# Shaping a nanobody interface against baseplate assembly protein J

The starting design is a 124-residue nanobody that sits against the strands of baseplate assembly protein J (GpJ) from Gammaproteobacteria and reaches a neighboring helix. All structures and binding effects described here are computed, not measured.

Target sequence: MRPVADRLTVQSARIVDYEIDAVLYLYPTPEYEPILQDVQARLARYTAEQHRIGRDIVRSAIFAALHAPGVQRVNLKTPAKDMVLDKTQASFCTRSEVIIGGSDE

Starting nanobody: EVQLLESGGGEVQPGGSLRLSCAASGFTVSSYIMSWYRQAPGKQREWVSTILRSGNTFYAESVKGRFTISRDNAKNTLYLQMSSLRAEDTAVYYCARGPDGRLILIRFGKDLVWGQGTLVTVKP

This is the structural model for those sequences.
Amino acid sequence: MRPVADRLTVQSARIVDYEIDAVLYLYPTPEYEPILQDVQARLARYTAEQHRIGRDIVRSAIFAALHAPGVQRVNLKTPAKDMVLDKTQASFCTRSEVIIGGSDE
Amino acid sequence: EVQLLESGGGEVQPGGSLRLSCAASGFTVSSYIMSWYRQAPGKQREWVSTILRSGNTFYAESVKGRFTISRDNAKNTLYLQMSSLRAEDTAVYYCARGPDGRLILIRFGKDLVWGQGTLVTVKP
């Protein structure tokens, strides 16, 4: 993190909320727990890294975070569009709801 | 204290329609991720549909376009409207409540609260 001078910038930033709603489809596997743990870690990393001033929320990056090894397909509904943030704004993910919809044949 | 009570199952002809209901008590349906699952004889329980707290809905490919999940917050009830029913839809249908939390990755069979099920039979 930056020195004391950057505190003024953080205090002036406006928070823009967003949510993530998605379904994952996994390849057939007898044990999917490691895949889910990986997805959770990847998603947590993305939302934390983008919770900074001027960082966009981009659908393709969310797909990449969710599309861990073992995930066949992702259906991402929210956010429905990319969110462009300027240097006065920072994002906050208020809710992330990701379900396992099944596996491909 | 938390209870889910499914109803509306029965026998129906192919191509017919049914509406399943899941009356909830001990919690507010709009505050949780709510799902329908089904289990055909001799098969594993499978995911059918989910409605998220946001109101966004998701469907298994096998039922997309034929089934509609919805909820009535005033009645605290989850619904599954089923149409164009086929023999392969014959199963016990279960209502399920997801876990509480801000960051949720729902795992099949884990941290869900289940109803007792209602039988849907599509006649040959």

Residues are numbered sequentially along each chain, not by an antibody scheme. The binder's CDR3 loop pairs its backbone with target Ser96 and Val98, while CDR2 meets target Asp21, Lys77 and Glu97. Binder Trp47, Thr50 and Phe58 gather around target Ile99. Each variant is built on, and compared with, the best design so far, called the parent.

## 1. Leu103Thr

Binder Leu103, in CDR3, rests against target Ser96. Introduced into the parent, Leu103Thr produces no net change in predicted binding and is not kept. Threonine only grazes target Ser96 and Glu97, and binder Arg102 loses a backbone hydrogen bond, so these contacts appear to contribute little here.

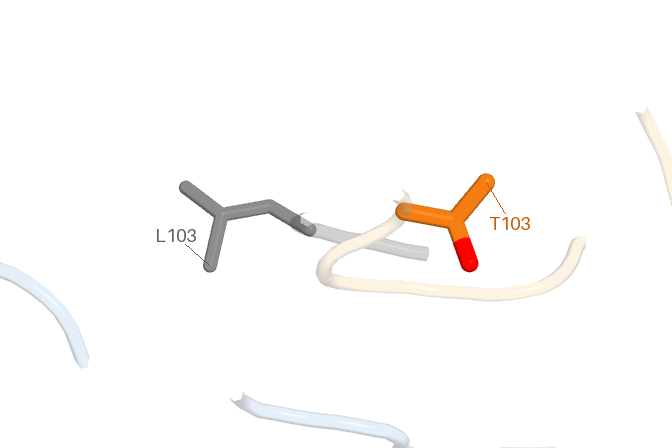
Leu103Thr, with the old binder laid onto the new pose, shows the old side chain in gray and the new in orange, with no target residue (otherwise blue) near enough to draw. Only one of the repeated predictions is pictured each time, with dashes for its possible hydrogen bonds; the text goes by what most predictions agree on, which may be fewer bonds.

## 2. Arg53Ser

Binder Arg53, in CDR2, forms a salt bridge with target Glu97 but lies near the like-charged Arg95. In the model, Arg53Ser seems to leave complex formation unaffected, and the parent stays. Serine hydrogen-bonds to both residues; this, with relief of the repulsion, may offset the lost salt bridge.

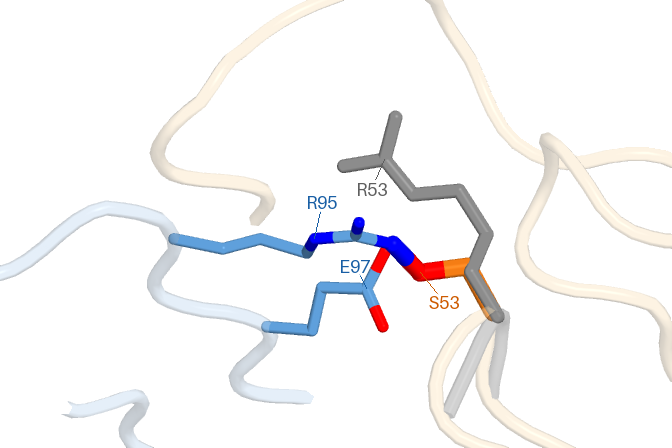
Arg53Ser is shown with target Arg95 and Glu97.

## 3. Ile104Phe

Binder Ile104 makes backbone hydrogen bonds with target Ser96 and Val98. With Ile104Phe, the predicted interaction is essentially undisturbed, and isoleucine stays. Phenylalanine keeps only the Val98 bond. A position that works through its backbone probably depends little on its side chain.

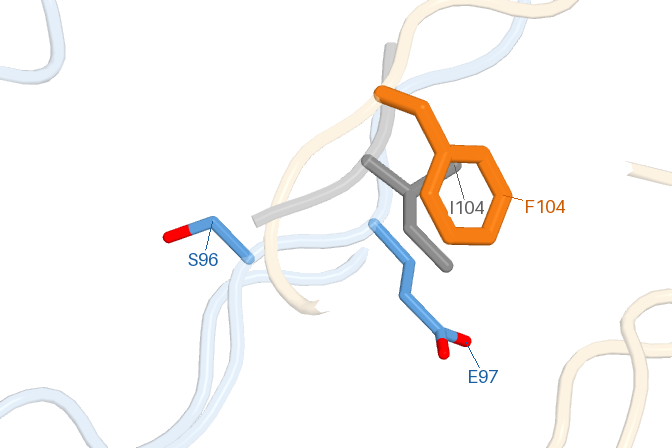
Ile104Phe is shown with target Ser96 and Glu97.

## 4. Asn56Arg and Leu103Asp

Binder Asn56 hydrogen-bonds to target Asp21 and Thr78 and touches Lys77; binder Leu103 meets target Ser96. Asn56Arg with Leu103Asp is predicted to make the nanobody a far poorer binder, and the pair is dropped. No reliable pose emerges, so contacts cannot explain the loss or assign it to either mutation.

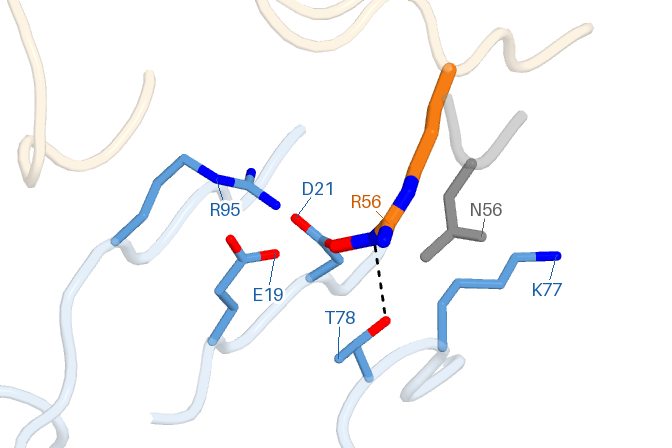
Asn56Arg is shown with target Glu19, Asp21, Lys77, Thr78 and Arg95.

## 5. Leu103Phe

The parent still has Leu103 against target Ser96. The computed outcome for Leu103Phe is a gain, and this variant becomes the parent. The ring covers target Arg95 as well as Ser96, and the binder framework picks up contacts with target Val23, Ser103 and Glu105. A broad aromatic face probably covers this stretch of strand better than leucine does.

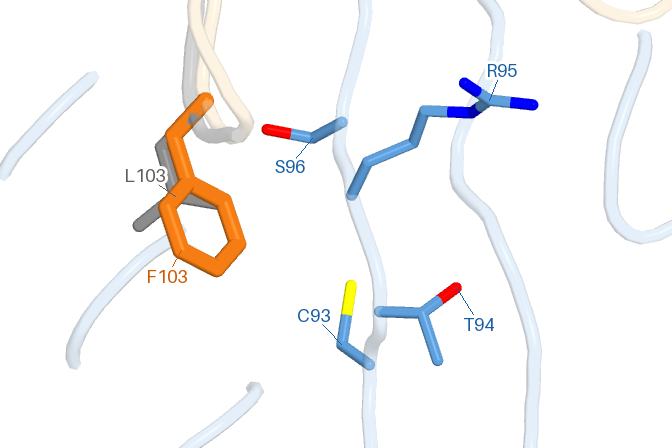
Leu103Phe is shown with target Cys93, Thr94, Arg95 and Ser96.

## 6. Ser54Tyr and Phe103Gln

In this parent, Ser54 lightly brushes target Glu19, Asp21 and Arg95, while binder Phe103 lies over target Arg95 and Ser96. Introducing Ser54Tyr and Phe103Gln produces a large loss in predicted binding, and neither is kept. The binder cannot be placed with confidence. Removing the phenylalanine ring may contribute, but the tyrosine's effect cannot be separated from it.

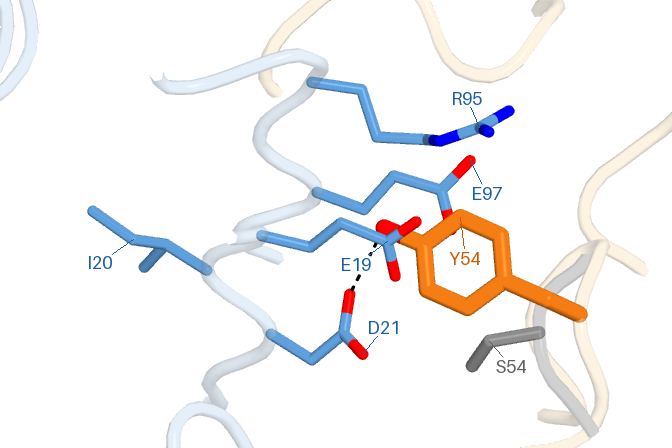
Ser54Tyr is shown with target Glu19, Asp21, Arg95 and Glu97.

## 7. Ile104Val and Phe108Leu

Binder Ile104 pairs with the target strand, and binder Phe108 leans on the target loop at Gly102, Ser103 and Asp104. Ile104Val with Phe108Leu seems to disfavor complex formation in the model, so the parent stands. Valine preserves the backbone bonds, but leucine leaves the loop and scarcely reaches target Ile100. The recently gained framework contacts also vanish. Loss of the ring is the likelier cause.

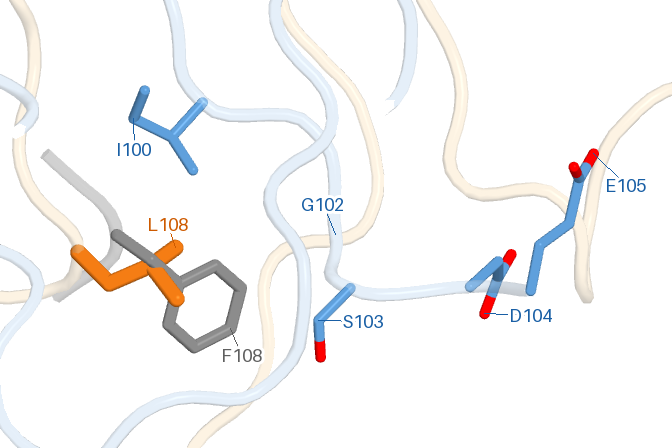
Phe108Leu is shown with target Ile100 and Gly102 through Glu105.

## 8. Leu105Phe and Ile106Phe

Binder Leu105 fits between the target's helix (Leu36, Val39, Gln40) and strand (Val98, Ile100). Binder Ile106 touches target Ile99 and bonds to the backbone of Val98 and Ile100. With Leu105Phe and Ile106Phe, the predicted interaction is undermined, and both are discarded. Phe105 reaches target Leu43 but gives up Leu36 and Ile100, while Phe106 loses its bond to target Ile100. The added bulk may disturb strand pairing.

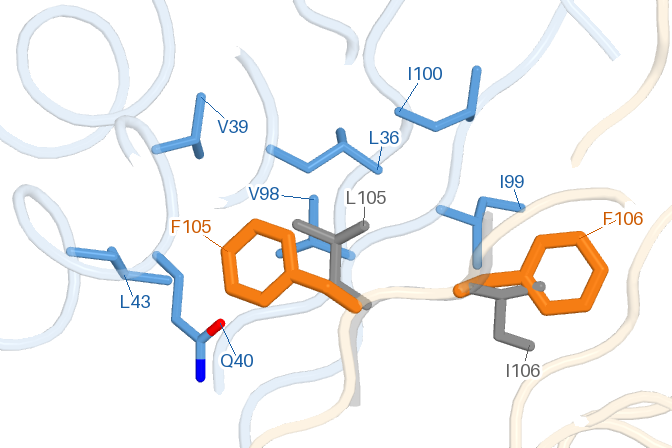
Leu105Phe and Ile106Phe are shown with target Leu36, Val39, Gln40, Leu43 and Val98 through Ile100.

## 9. Arg107Gly and Phe108Trp

Binder Arg107 forms a salt bridge with target Glu33 and touches Leu36; binder Phe108 rests on the target loop. Arg107Gly with Phe108Trp makes the nanobody a better predicted binder, and both carry forward. Glycine gives up the salt bridge. Tryptophan keeps the loop contacts, adds target Leu26, Tyr32 and Ile100, and hydrogen-bonds to the backbone of Gly101 and Gly102. This wider burial plausibly drives the gain, though glycine's flexibility may help.

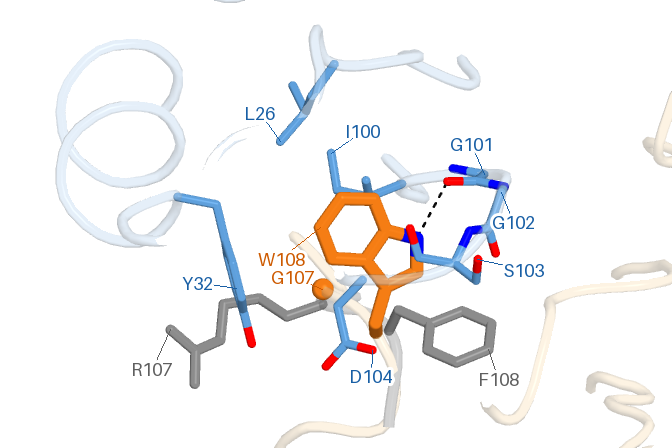
Phe108Trp and Arg107Gly are shown with target Leu26, Tyr32 and Ile100 through Asp104.

## 10. Ile104Val

Binder Ile104 still pairs with target Ser96 and Val98. The computed outcome for Ile104Val alone is a wash, leaving the parent in place. The backbone bonds persist, supporting the inference that Phe108Leu causes the loss in variant 7.

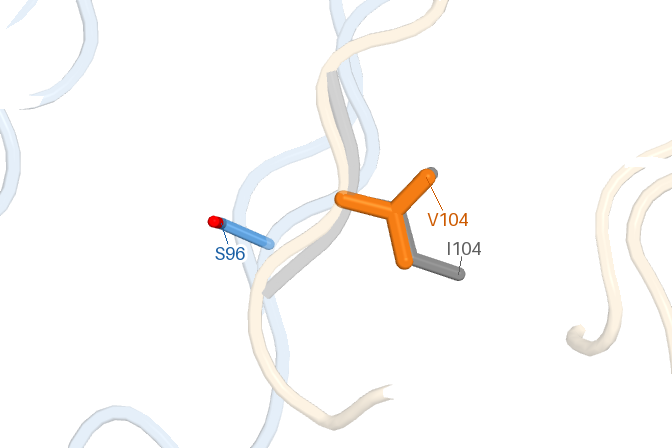
Ile104Val is shown with target Ser96.

## 11. Tyr59Asn and Leu105Arg

Binder Tyr59 only skims target Tyr25, whereas binder Leu105 nestles among target Leu36, Val39, Val98 and Ile100. Introduced together, Tyr59Asn and Leu105Arg produce a large loss in predicted binding and are dropped. Asparagine remains peripheral, arginine retains only target Leu36, and binder Arg102 loses packing. Placing a charge in a hydrophobic groove is probably the main cost.

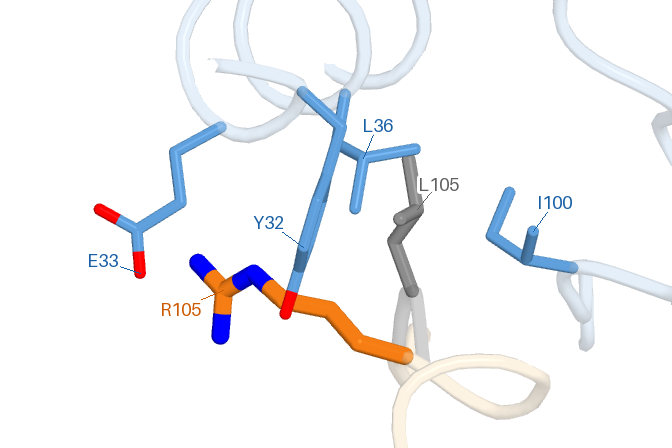
Leu105Arg, with the old binder laid onto the new pose, is shown with target Tyr32, Glu33, Leu36 and Ile100.

## 12. Leu105Val and Trp108Asn

Binder Leu105 occupies that groove, and binder Trp108 spans target Leu26, Tyr32, Ile100 and the loop. In the model, Leu105Val with Trp108Asn seems to disfavor complex formation, so the parent remains. Valine trades target Val39 and Ile100 for Gln40, and asparagine makes only a backbone hydrogen bond to target Tyr32. Reduced packing at either site could be responsible.

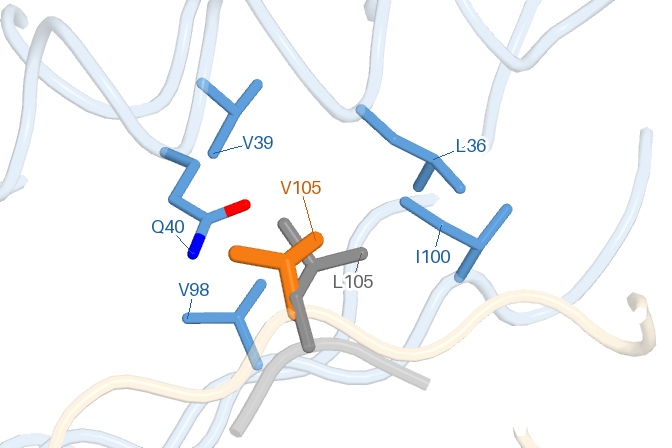
Leu105Val is shown with target Leu36, Val39, Gln40, Val98 and Ile100.

## 13. Asn56Tyr and Phe103Met

Binder Asn56 hydrogen-bonds to target Asp21 and Thr78; binder Phe103 covers target Cys93, Arg95 and Ser96. With Asn56Tyr and Phe103Met, the predicted interaction is severely undermined, and neither is retained. Methionine keeps the ring's partners, but tyrosine loses asparagine's hydrogen bonds, and binder Thr57 loses its bond to target Lys77. This suggests that position 56 is the greater liability.

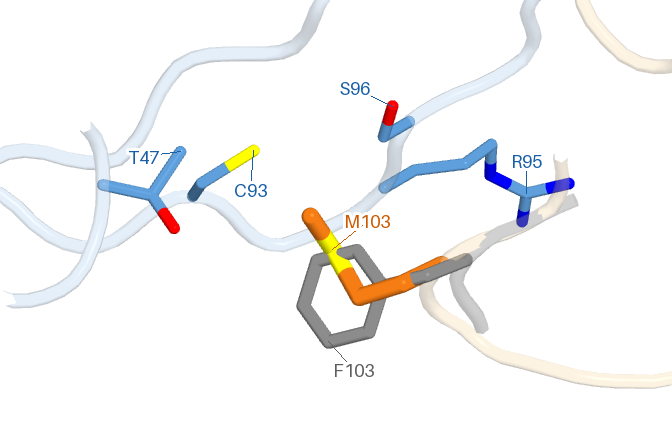
Phe103Met is shown with target Thr47, Cys93, Arg95 and Ser96.

## 14. Arg53Glu and Trp108Ile

Binder Arg53 pairs with target Glu97, while binder Trp108 lies between target Leu26, Tyr32 and the loop. Arg53Glu with Trp108Ile makes the nanobody a far poorer predicted binder, so the parent stays. Glutamate forms a salt bridge with target Arg95 but sits near Glu97, exchanging one repulsion for another. Isoleucine makes only a backbone hydrogen bond to target Tyr32. Lost aromatic packing likely matters, though the charge reversal may contribute.

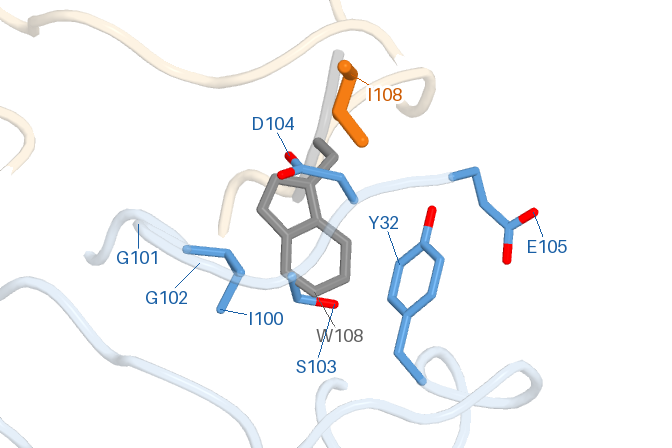
Trp108Ile is shown with target Tyr32 and Ile100 through Glu105.

## 15. Ser54His and Trp108Tyr

Binder Ser54 now hydrogen-bonds to target Asp21, and binder Trp108 to the backbone of target Gly101 and Gly102. The computed outcome for Ser54His with Trp108Tyr is a gain, giving a new parent. Histidine hydrogen-bonds to target Glu19 and lies against Arg95. Tyrosine preserves tryptophan's packing without its hydrogen bonds. Histidine's longer reach may explain the gain, but neither mutation is tested alone.

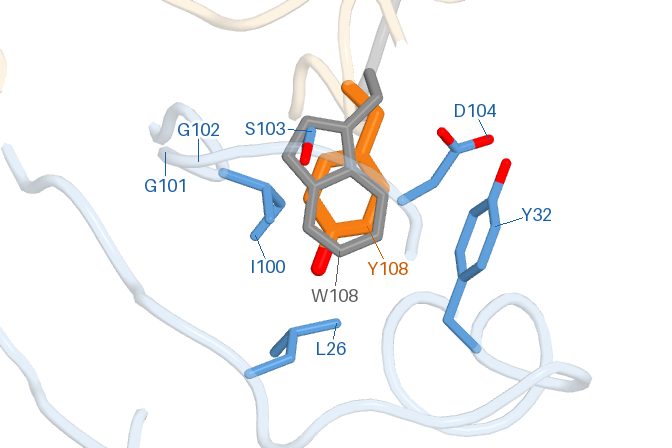
Trp108Tyr is shown with target Leu26, Tyr32 and Ile100 through Asp104.

## 16. Leu52His and Thr57Tyr

Binder Leu52 touches target Asp21 and Glu97, and binder Thr57 makes a backbone hydrogen bond to target Lys77. Introducing Leu52His and Thr57Tyr produces a large loss in predicted binding, and both are dropped. Histidine hydrogen-bonds to both acids and tyrosine keeps the backbone bond, so local contacts do not explain the result. Losses elsewhere, including binder Trp47's bond to target Gly102, may reflect a shifted pose.

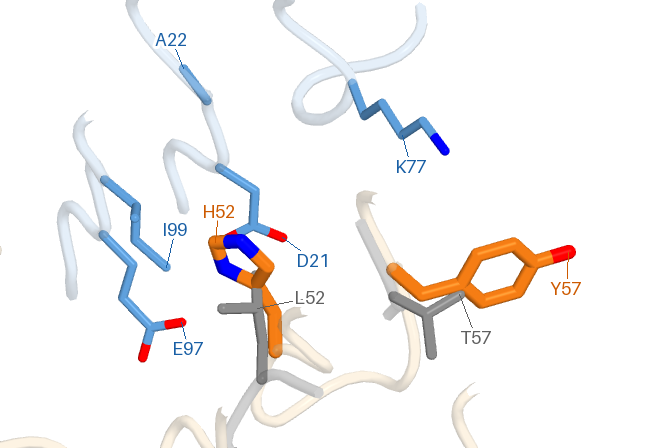
Leu52His and Thr57Tyr are shown with target Asp21, Ala22, Lys77, Glu97 and Ile99.

## The resulting design and what GpJ favors

Variant 15 is the best overall and is predicted to bind far better than the starting design, from which it differs by Ser54His, Leu103Phe, Arg107Gly and Phe108Tyr.

Final nanobody: EVQLLESGGGEVQPGGSLRLSCAASGFTVSSYIMSWYRQAPGKQREWVSTILRHGNTFYAESVKGRFTISRDNAKNTLYLQMSSLRAEDTAVYYCARGPDGRFILIGYGKDLVWGQGTLVTVKP

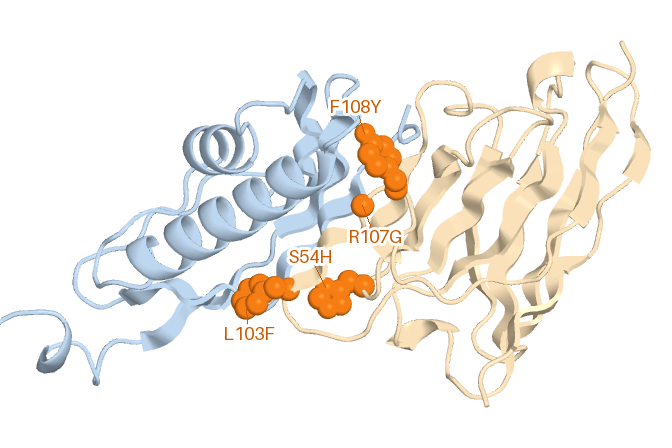
The whole complex shows the target in pale blue and the binder in pale orange, with side chains that differ from the start as orange spheres.

The predictions favor a CDR3 whose backbone, at binder positions 102, 104 and 106, pairs with target Ser96, Val98 and Ile100. Along that segment of the binder, they prefer phenylalanine at 103, leucine at 105 in the hydrophobic groove, and tyrosine or tryptophan at 108, alongside glycine at 107, to reach target Leu26 and Tyr32. Binder position 104 accepts isoleucine, valine or phenylalanine.

In CDR2, they favor histidine at 54 near target Glu19, asparagine at 56 for its hydrogen bonds, and retention of Leu52 and Thr57; position 53 accepts arginine or serine. The changes to avoid, all inferred from paired mutations, are charge or altered size at binder position 105, added bulk at 56 or 106, aspartate or glutamine at 103, and a nonaromatic residue at 108.